# Fitting a helical minibinder to CWP1

A phenylalanine sits on a strand of the cell wall protein CWP1 from Zygosaccharomyces rouxii, offering its greasy ring to a potential partner. Around it are tyrosines and valines, loops rich in asparagine, and several positively charged side chains. This site was the target for a 69-residue helical minibinder.

Target sequence: MKFTCIVSTLLAIVYAASVSEEFKLLAYRTSDPLRYGTVYSQDKILYFGPDQPPLVGNLTSCGYLQFAEGDYAVVTRDGYLQRGSKKDAADGFSLKNGNLRYRDVNGFEAVHRDGKYLISTQNHKGGFVFFVKAQKVQSKVDAHDFRLTGACKLKTPSATLYSTS

Starting binder: NELRAIKDEVEASGSPEEKEILRRSRDKAREMVQDLMASGIANLNPEERQQMFDDLIVFDYRSALEQLQ

The two are predicted to dock like this:
Amino acid sequence: MKFTCIVSTLLAIVYAASVSEEFKLLAYRTSDPLRYGTVYSQDKILYFGPDQPPLVGNLTSCGYLQFAEGDYAVVTRDGYLQRGSKKDAADGFSLKNGNLRYRDVNGFEAVHRDGKYLISTQNHKGGFVFFVKAQKVQSKVDAHDFRLTGACKLKTPSATLYSTS
Amino acid sequence: NELRAIKDEVEASGSPEEKEILRRSRDKAREMVQDLMASGIANLNPEERQQMFDDLIVFDYRSALEQLQ
């Protein structure tokens, strides 16, 4: 019966992952030399820097950061942020109090390389911590909080954080 | 210094909204520093932690005031 299929489709839509509103990614640090800027990309690598248009994206229900172009944030083995396919996408991004978090950490490290600052989720020698602000695309207002739902299964952090002995 | 000036101004002539914003900015800054330190992504000595805490309060307070405009 046609109505049964329609009801089933609507129920599937209700179970579809909720997504955050779209936001632009700004960056800030509490001290010089690079106090304010944006998160931008070049050649699929994410950078922190001044005078660049910020990336625009949103979060899916499991904390994937999807960019407006349709691709996703990826975290490399060494923690660096890049762009990639959904297959390789990192989970565990969230928004709280206007800041982007990764796995509940509200800070990122900037690492200077060839005149630009790479962005990492890990500590690196010579790096400095900064914060990523998520603002609504068309205003200076912080994007609303977005937390992971209980239906999502995040990948377990590295076993080196939890001793087996 | 910047935080001290803000505290003095809000105490002397701040509206109830400005006082509440400052309180929330302090709570937010505390959470940010605690989360950052627990993660191990930053290695800050006590003086650096205090300076970051103070700077985050100032930054958030000023950002929140702009949003009221």

All structures and binding outcomes here were estimated by computer from predicted interfaces, and none was measured in the lab.

In the starting model, the binder's second and third helices met over that phenylalanine, F131, touching it with M32, L36, M52 and L56. A script chose the mutations, and each candidate was compared with the parent sequence, meaning the best design up to that point.

## 1. K28M and D55P

The candidate carrying K28M and D55P was far inferior by the score. In the parent sequence, binder K28 on helix 2 had packed against target N97 and hydrogen-bonded to its backbone, while D55 on helix 3 had rested on target T30. The candidate had no reliable bound structure. Methionine cannot donate lysine's hydrogen bond, and proline tends to break helices, so either could have contributed.

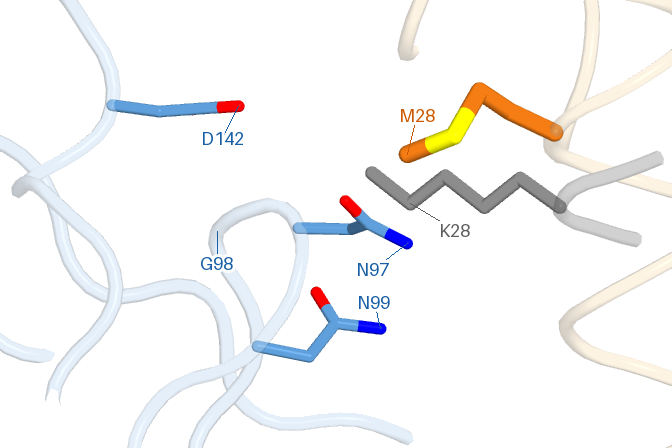
K28M near target N97, N99 and D142, with the old side chain in gray, the new one in orange and target residues in blue. Dashes in these pictures mark polar contacts in a single prediction; the text follows the consensus of the predictions, so the two can differ.

## 2. M52A

M52A alone left the binder far inferior by the score. The methionine had reached from helix 3 to target F131, and with alanine there, the complex could not be modelled with confidence. A methyl group probably fell short of the ring, leaving a gap in the hydrophobic packing.

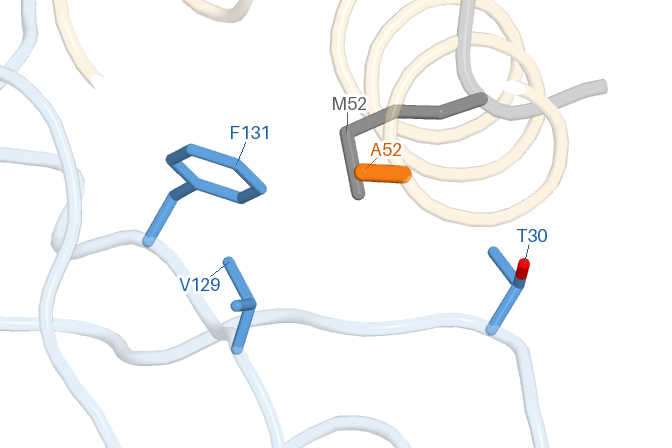
M52A beside target T30, V129 and F131.

## 3. L36F and S63R

With L36F and S63R, the score marked the candidate as far inferior, and its placement on the target was uncertain. Binder L36 on helix 2 had nestled against target V129 and F131, where a rigid ring may not have fitted. S63 on helix 3 had only grazed target K133, so arginine also risked bringing two positive charges together.

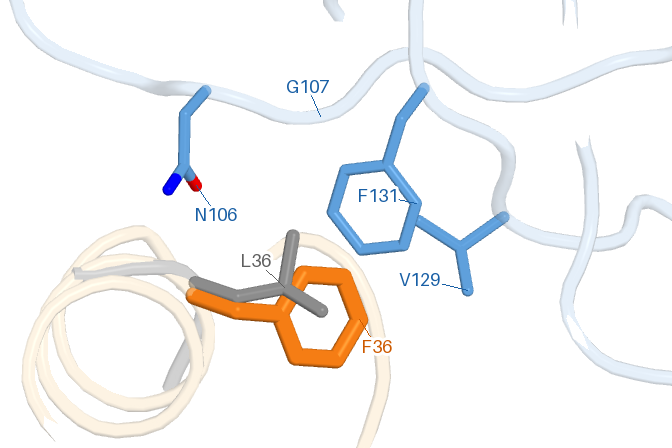
L36F near target N106, G107, V129 and F131, with the candidate overlaid on the parent's pose.

## 4. L36F and S63E

Pairing L36F with S63E also gave a far inferior result, with no dependable binding mode. Glutamate should have suited target K133 better than arginine did, yet it brought no rescue. Suspicion therefore fell on the shared phenylalanine crowding target V129 and F131, although L36F was not tested alone.

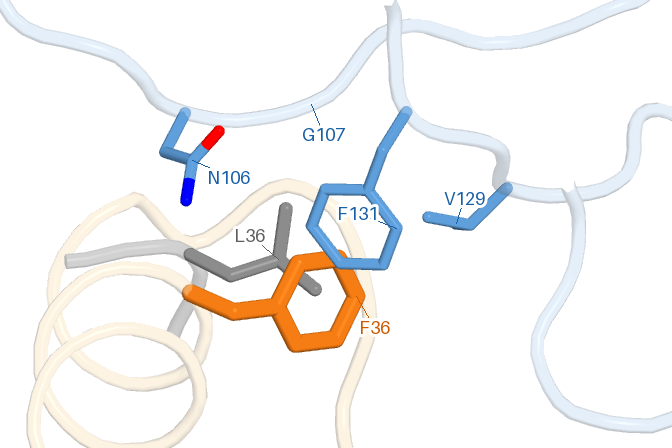
L36F among target N106, G107, V129 and F131.

## 5. E31F and I41L

E31F and I41L together were far inferior by the score. Binder E31 on helix 2 had formed a salt bridge with target K96, and I41, in the loop after that helix, had touched target V105, F108, E109 and T121. No convincing complex emerged. Leucine was a conservative swap, whereas phenylalanine removed a lysine's charge partner, making E31F the likelier cause.

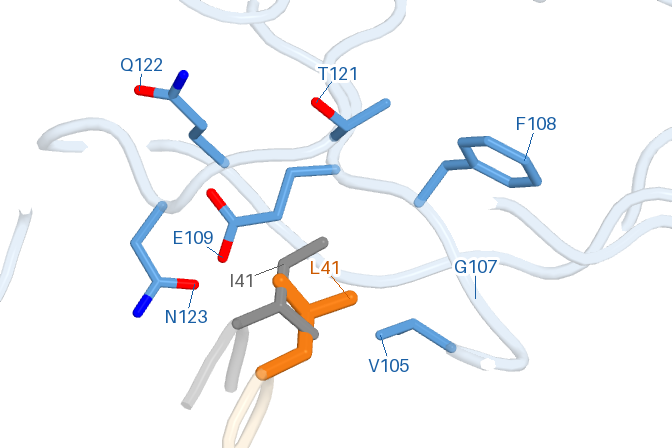
I41L beside target V105, G107 to E109, and T121 to N123.

## 6. M52H and D55H

Introducing M52H and D55H produced a far inferior candidate that could not be placed reliably. The original helix 3 residues had packed on target F131 and T30, respectively. Histidine is more polar and less flexible than methionine, so, like alanine, it may have been a poor partner for F131. The effect of D55H could not be separated out.

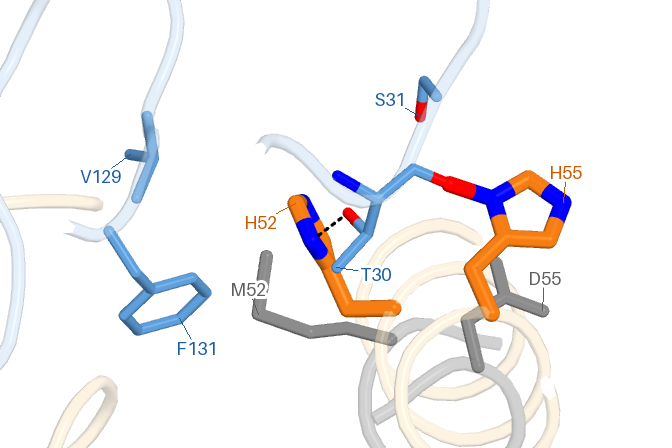
M52H and D55H near target T30, S31, V129 and F131.

## 7. K7E and M37E

By the score, the K7E and M37E candidate was far inferior, and its bound position was unresolved. Neither binder K7 on helix 1 nor M37 on helix 2 had kept steady contact with the target, so the contacts did not explain this. The added negative charge may have unsettled the binder's own fold.

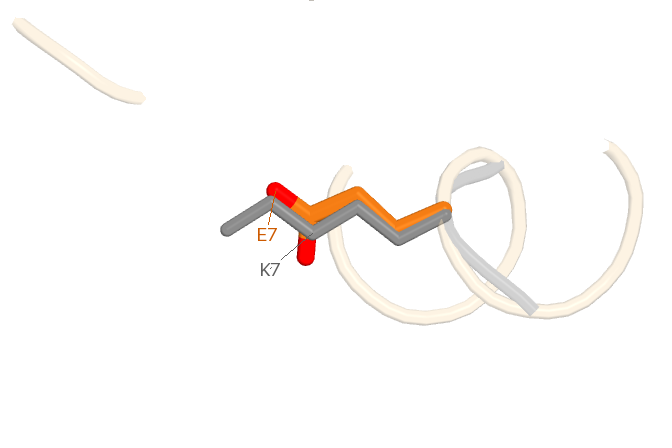
K7E with the candidate overlaid on the parent's pose, where no target residue is near enough to be drawn.

## 8. E31K and D55E

The combination of E31K and D55E proved far inferior, again without a trustworthy complex. Lysine at binder position 31 would have turned the attraction to target K96 into repulsion, while glutamate at 55 merely lengthened the acid that had leaned on target T30. The charge reversal looked more damaging, but both positions had already featured in inferior candidates.

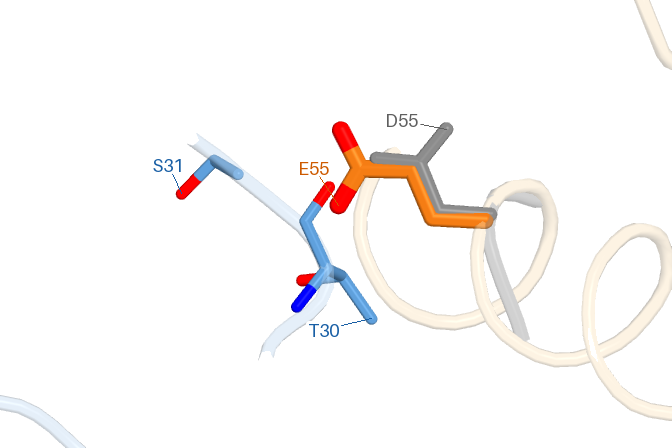
D55E near target T30 and S31, with the candidate superimposed on the parent's pose.

## 9. I41L and S63D

The candidate with I41L and S63D was superior by the score and became the parent sequence. Binder L41 kept the packing on target F108 and E109, traded V105 and T121 for G107 and Q122, and made a backbone hydrogen bond to N123. Where serine had scarcely reached target K133, D63 formed a salt bridge, despite lying near the similarly charged target D142.

A better-seated loop and a new charge pair could each have helped. The result also showed that L41 was tolerated, strengthening the case against E31F in candidate 5.

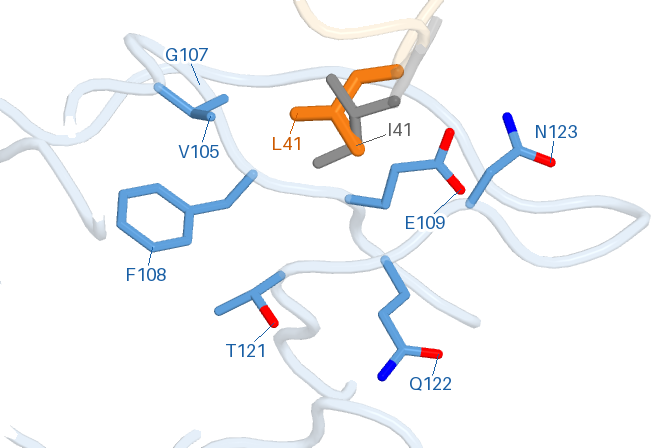
I41L with target V105, G107, F108, E109 and T121 to N123.

## 10. L41T and Q67F

L41T with Q67F came out far inferior, and no bound arrangement was well supported. Threonine, smaller and more polar, probably could not reproduce leucine's packing around target F108 and Q122. At the end of helix 3, binder Q67 had touched target K140 and V141 and hydrogen-bonded to the K140 backbone, a bond that phenylalanine's ring could not make.

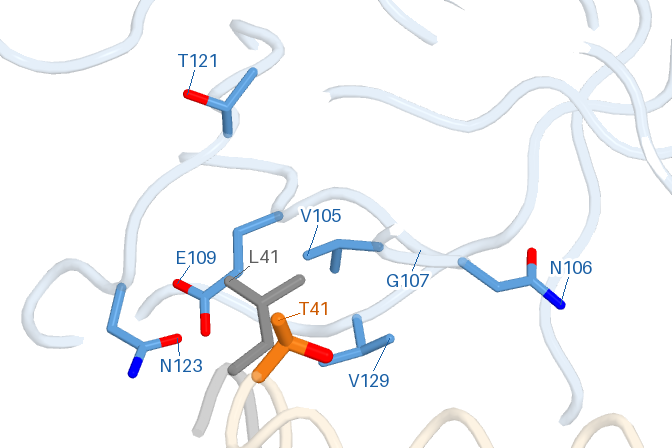
L41T near target V105, N106, G107, E109, T121 and N123.

## 11. D35T and Q67I

The score put D35T plus Q67I about level with the parent sequence, which was kept. On helix 2, binder T35 gave up aspartate's salt bridge to target R101 and only brushed D104 and N106. Binder I67 lost glutamine's hydrogen bond and barely reached target K140.

Neither polar interaction appeared essential. That suggested the trouble in candidate 10 lay with L41T or phenylalanine's bulk, rather than with the missing bond.

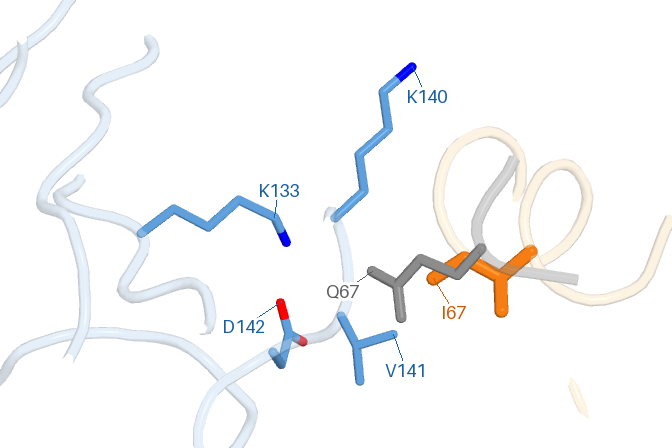
Q67I beside target K133, K140, V141 and D142.

## 12. L36N and L56E

Making L36N and L56E gave a far inferior candidate with no credible docked structure. In the parent sequence, binder L36 had packed on target V129, and L56 on target T30 and F131. Burying an amide and an acid on this largely greasy patch would probably have stripped them of water without offering enough polar partners in return.

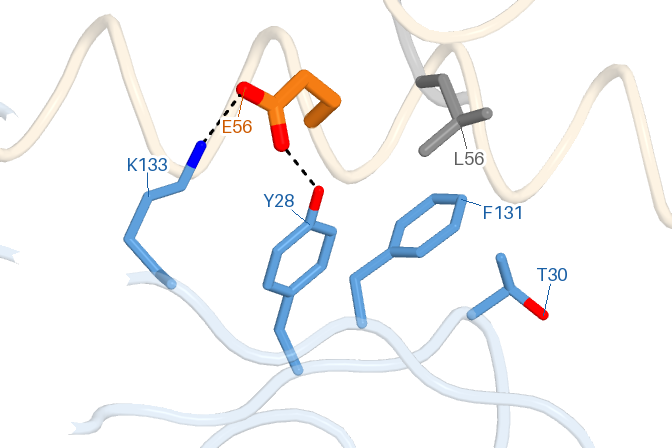
L56E among target Y28, T30, F131 and K133.

## 13. D60L

On its own, D60L was far superior by the score, and it was carried forward. The aspartate on helix 3 had made no steady target contact, and the leucine only skimmed target Y28. Elsewhere, binder Q67 gained a hydrogen bond to the backbone of target D142, while M52 lost a contact with target T30.

These small changes did not account for so large a gain. Leucine favors helices more than aspartate does, so it may have steadied helix 3, or removed an awkward charge beside the hydrophobic patch.

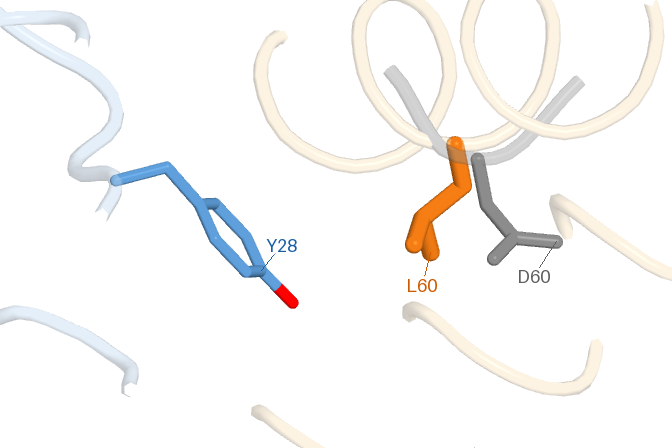
D60L next to target Y28.

## 14. K28I and D35N

K28I together with D35N was superior by the score, and both joined the parent sequence. Binder I28 still packed on target N97, though without lysine's hydrogen bond. N35 exchanged the salt bridge to target R101 for hydrogen bonds to the backbone of target D104 and N106, and packed against V105 and N106. An amide can donate to backbone carbonyls, which a charged aspartate cannot.

Binder E31 picked up the salt bridge to R101. Meanwhile, binder L36 regained target F131, and M32 gained target N106 while leaving target Y28. The new bonds offered a plausible explanation, but neither mutation could be credited alone.

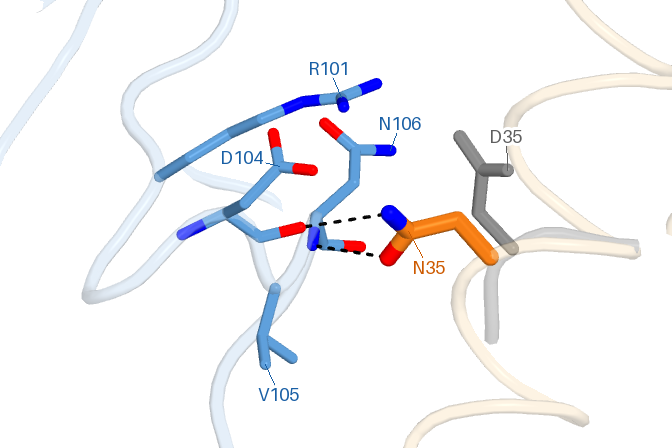
D35N with target R101, D104, V105 and N106.

## 15. L36Y and L41N

The L36Y and L41N candidate was inferior by the score, so the parent sequence stayed. Binder Y36 held on to target V129 but lost F131. N41 hydrogen-bonded to the backbone of target T121 and still touched Q122, but gave up V105, G107, F108, E109 and the bond to N123.

Binder M32 gained a backbone hydrogen bond to target N106 and L56 reached target Y28, while N35 left target V105. These new contacts apparently did not repay the lost leucine packing.

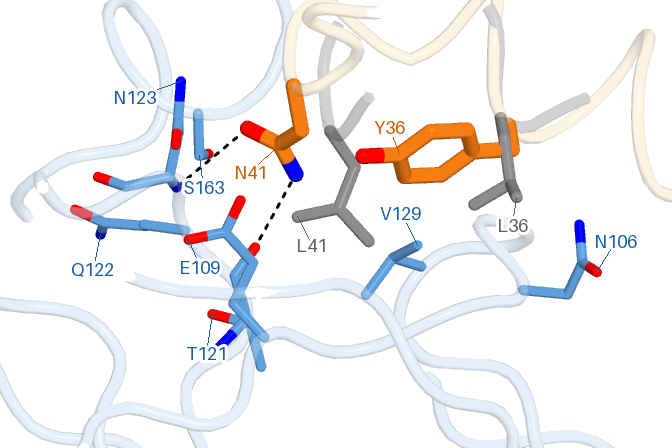
L36Y and L41N near target N106, E109, T121 to N123, and V129.

## 16. R24L

The single mutation R24L was inferior by the score and was not kept. Binder R24 on helix 2 had hydrogen-bonded to target N97. Leucine instead packed on target K153 and L154, the binder shifted, and L41 lost its backbone hydrogen bond to target N123. The arginine may have been a polar anchor that helped align the whole helix.

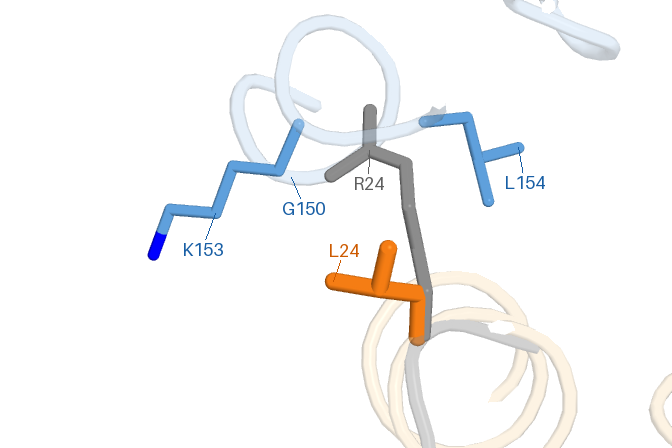
R24L near target G150, K153 and L154, with the parent overlaid on the new pose.

## What CWP1 wants from a binder

The best design was candidate 14, carrying K28I, D35N, I41L, D60L and S63D. It was far superior to the starting binder by the score, and its interface was predicted with confidence.

Final binder: NELRAIKDEVEASGSPEEKEILRRSRDIAREMVQNLMASGLANLNPEERQQMFDDLIVFLYRDALEQLQ

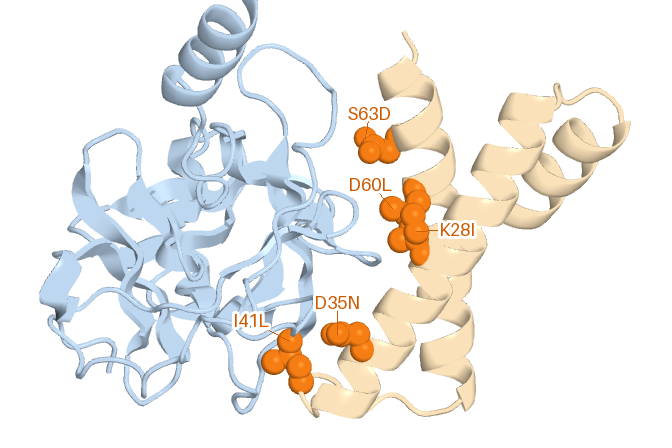
The final complex, with the target in pale blue, the binder in pale orange and side chains that differ from the start as orange spheres.

The predictions favored medium-sized hydrophobic side chains at the center: binder M32, L36 and L56 over target F131, with F59 beside them on target Y28 and Y36. Leucine at binder position 41 suited the surface around target F108 and Q122. The clearest single gain came from leucine at binder position 60, despite its minimal contact.

Around the rim, the models favored matched polar partners. These were acids at binder 31 for target K96 and R101 and at binder 63 for target K133, asparagine at binder 35 for the backbone of target D104 and N106, and arginine at binder 24 for target N97.

The single mutations argued against shrinking binder M52 to alanine or replacing R24 with leucine. Less certainly, because they came in pairs, the other predictions disfavored aromatic rings at binder 36, polar side chains at 36, 41 or 56, loss of the acid at 31, and changes to D55.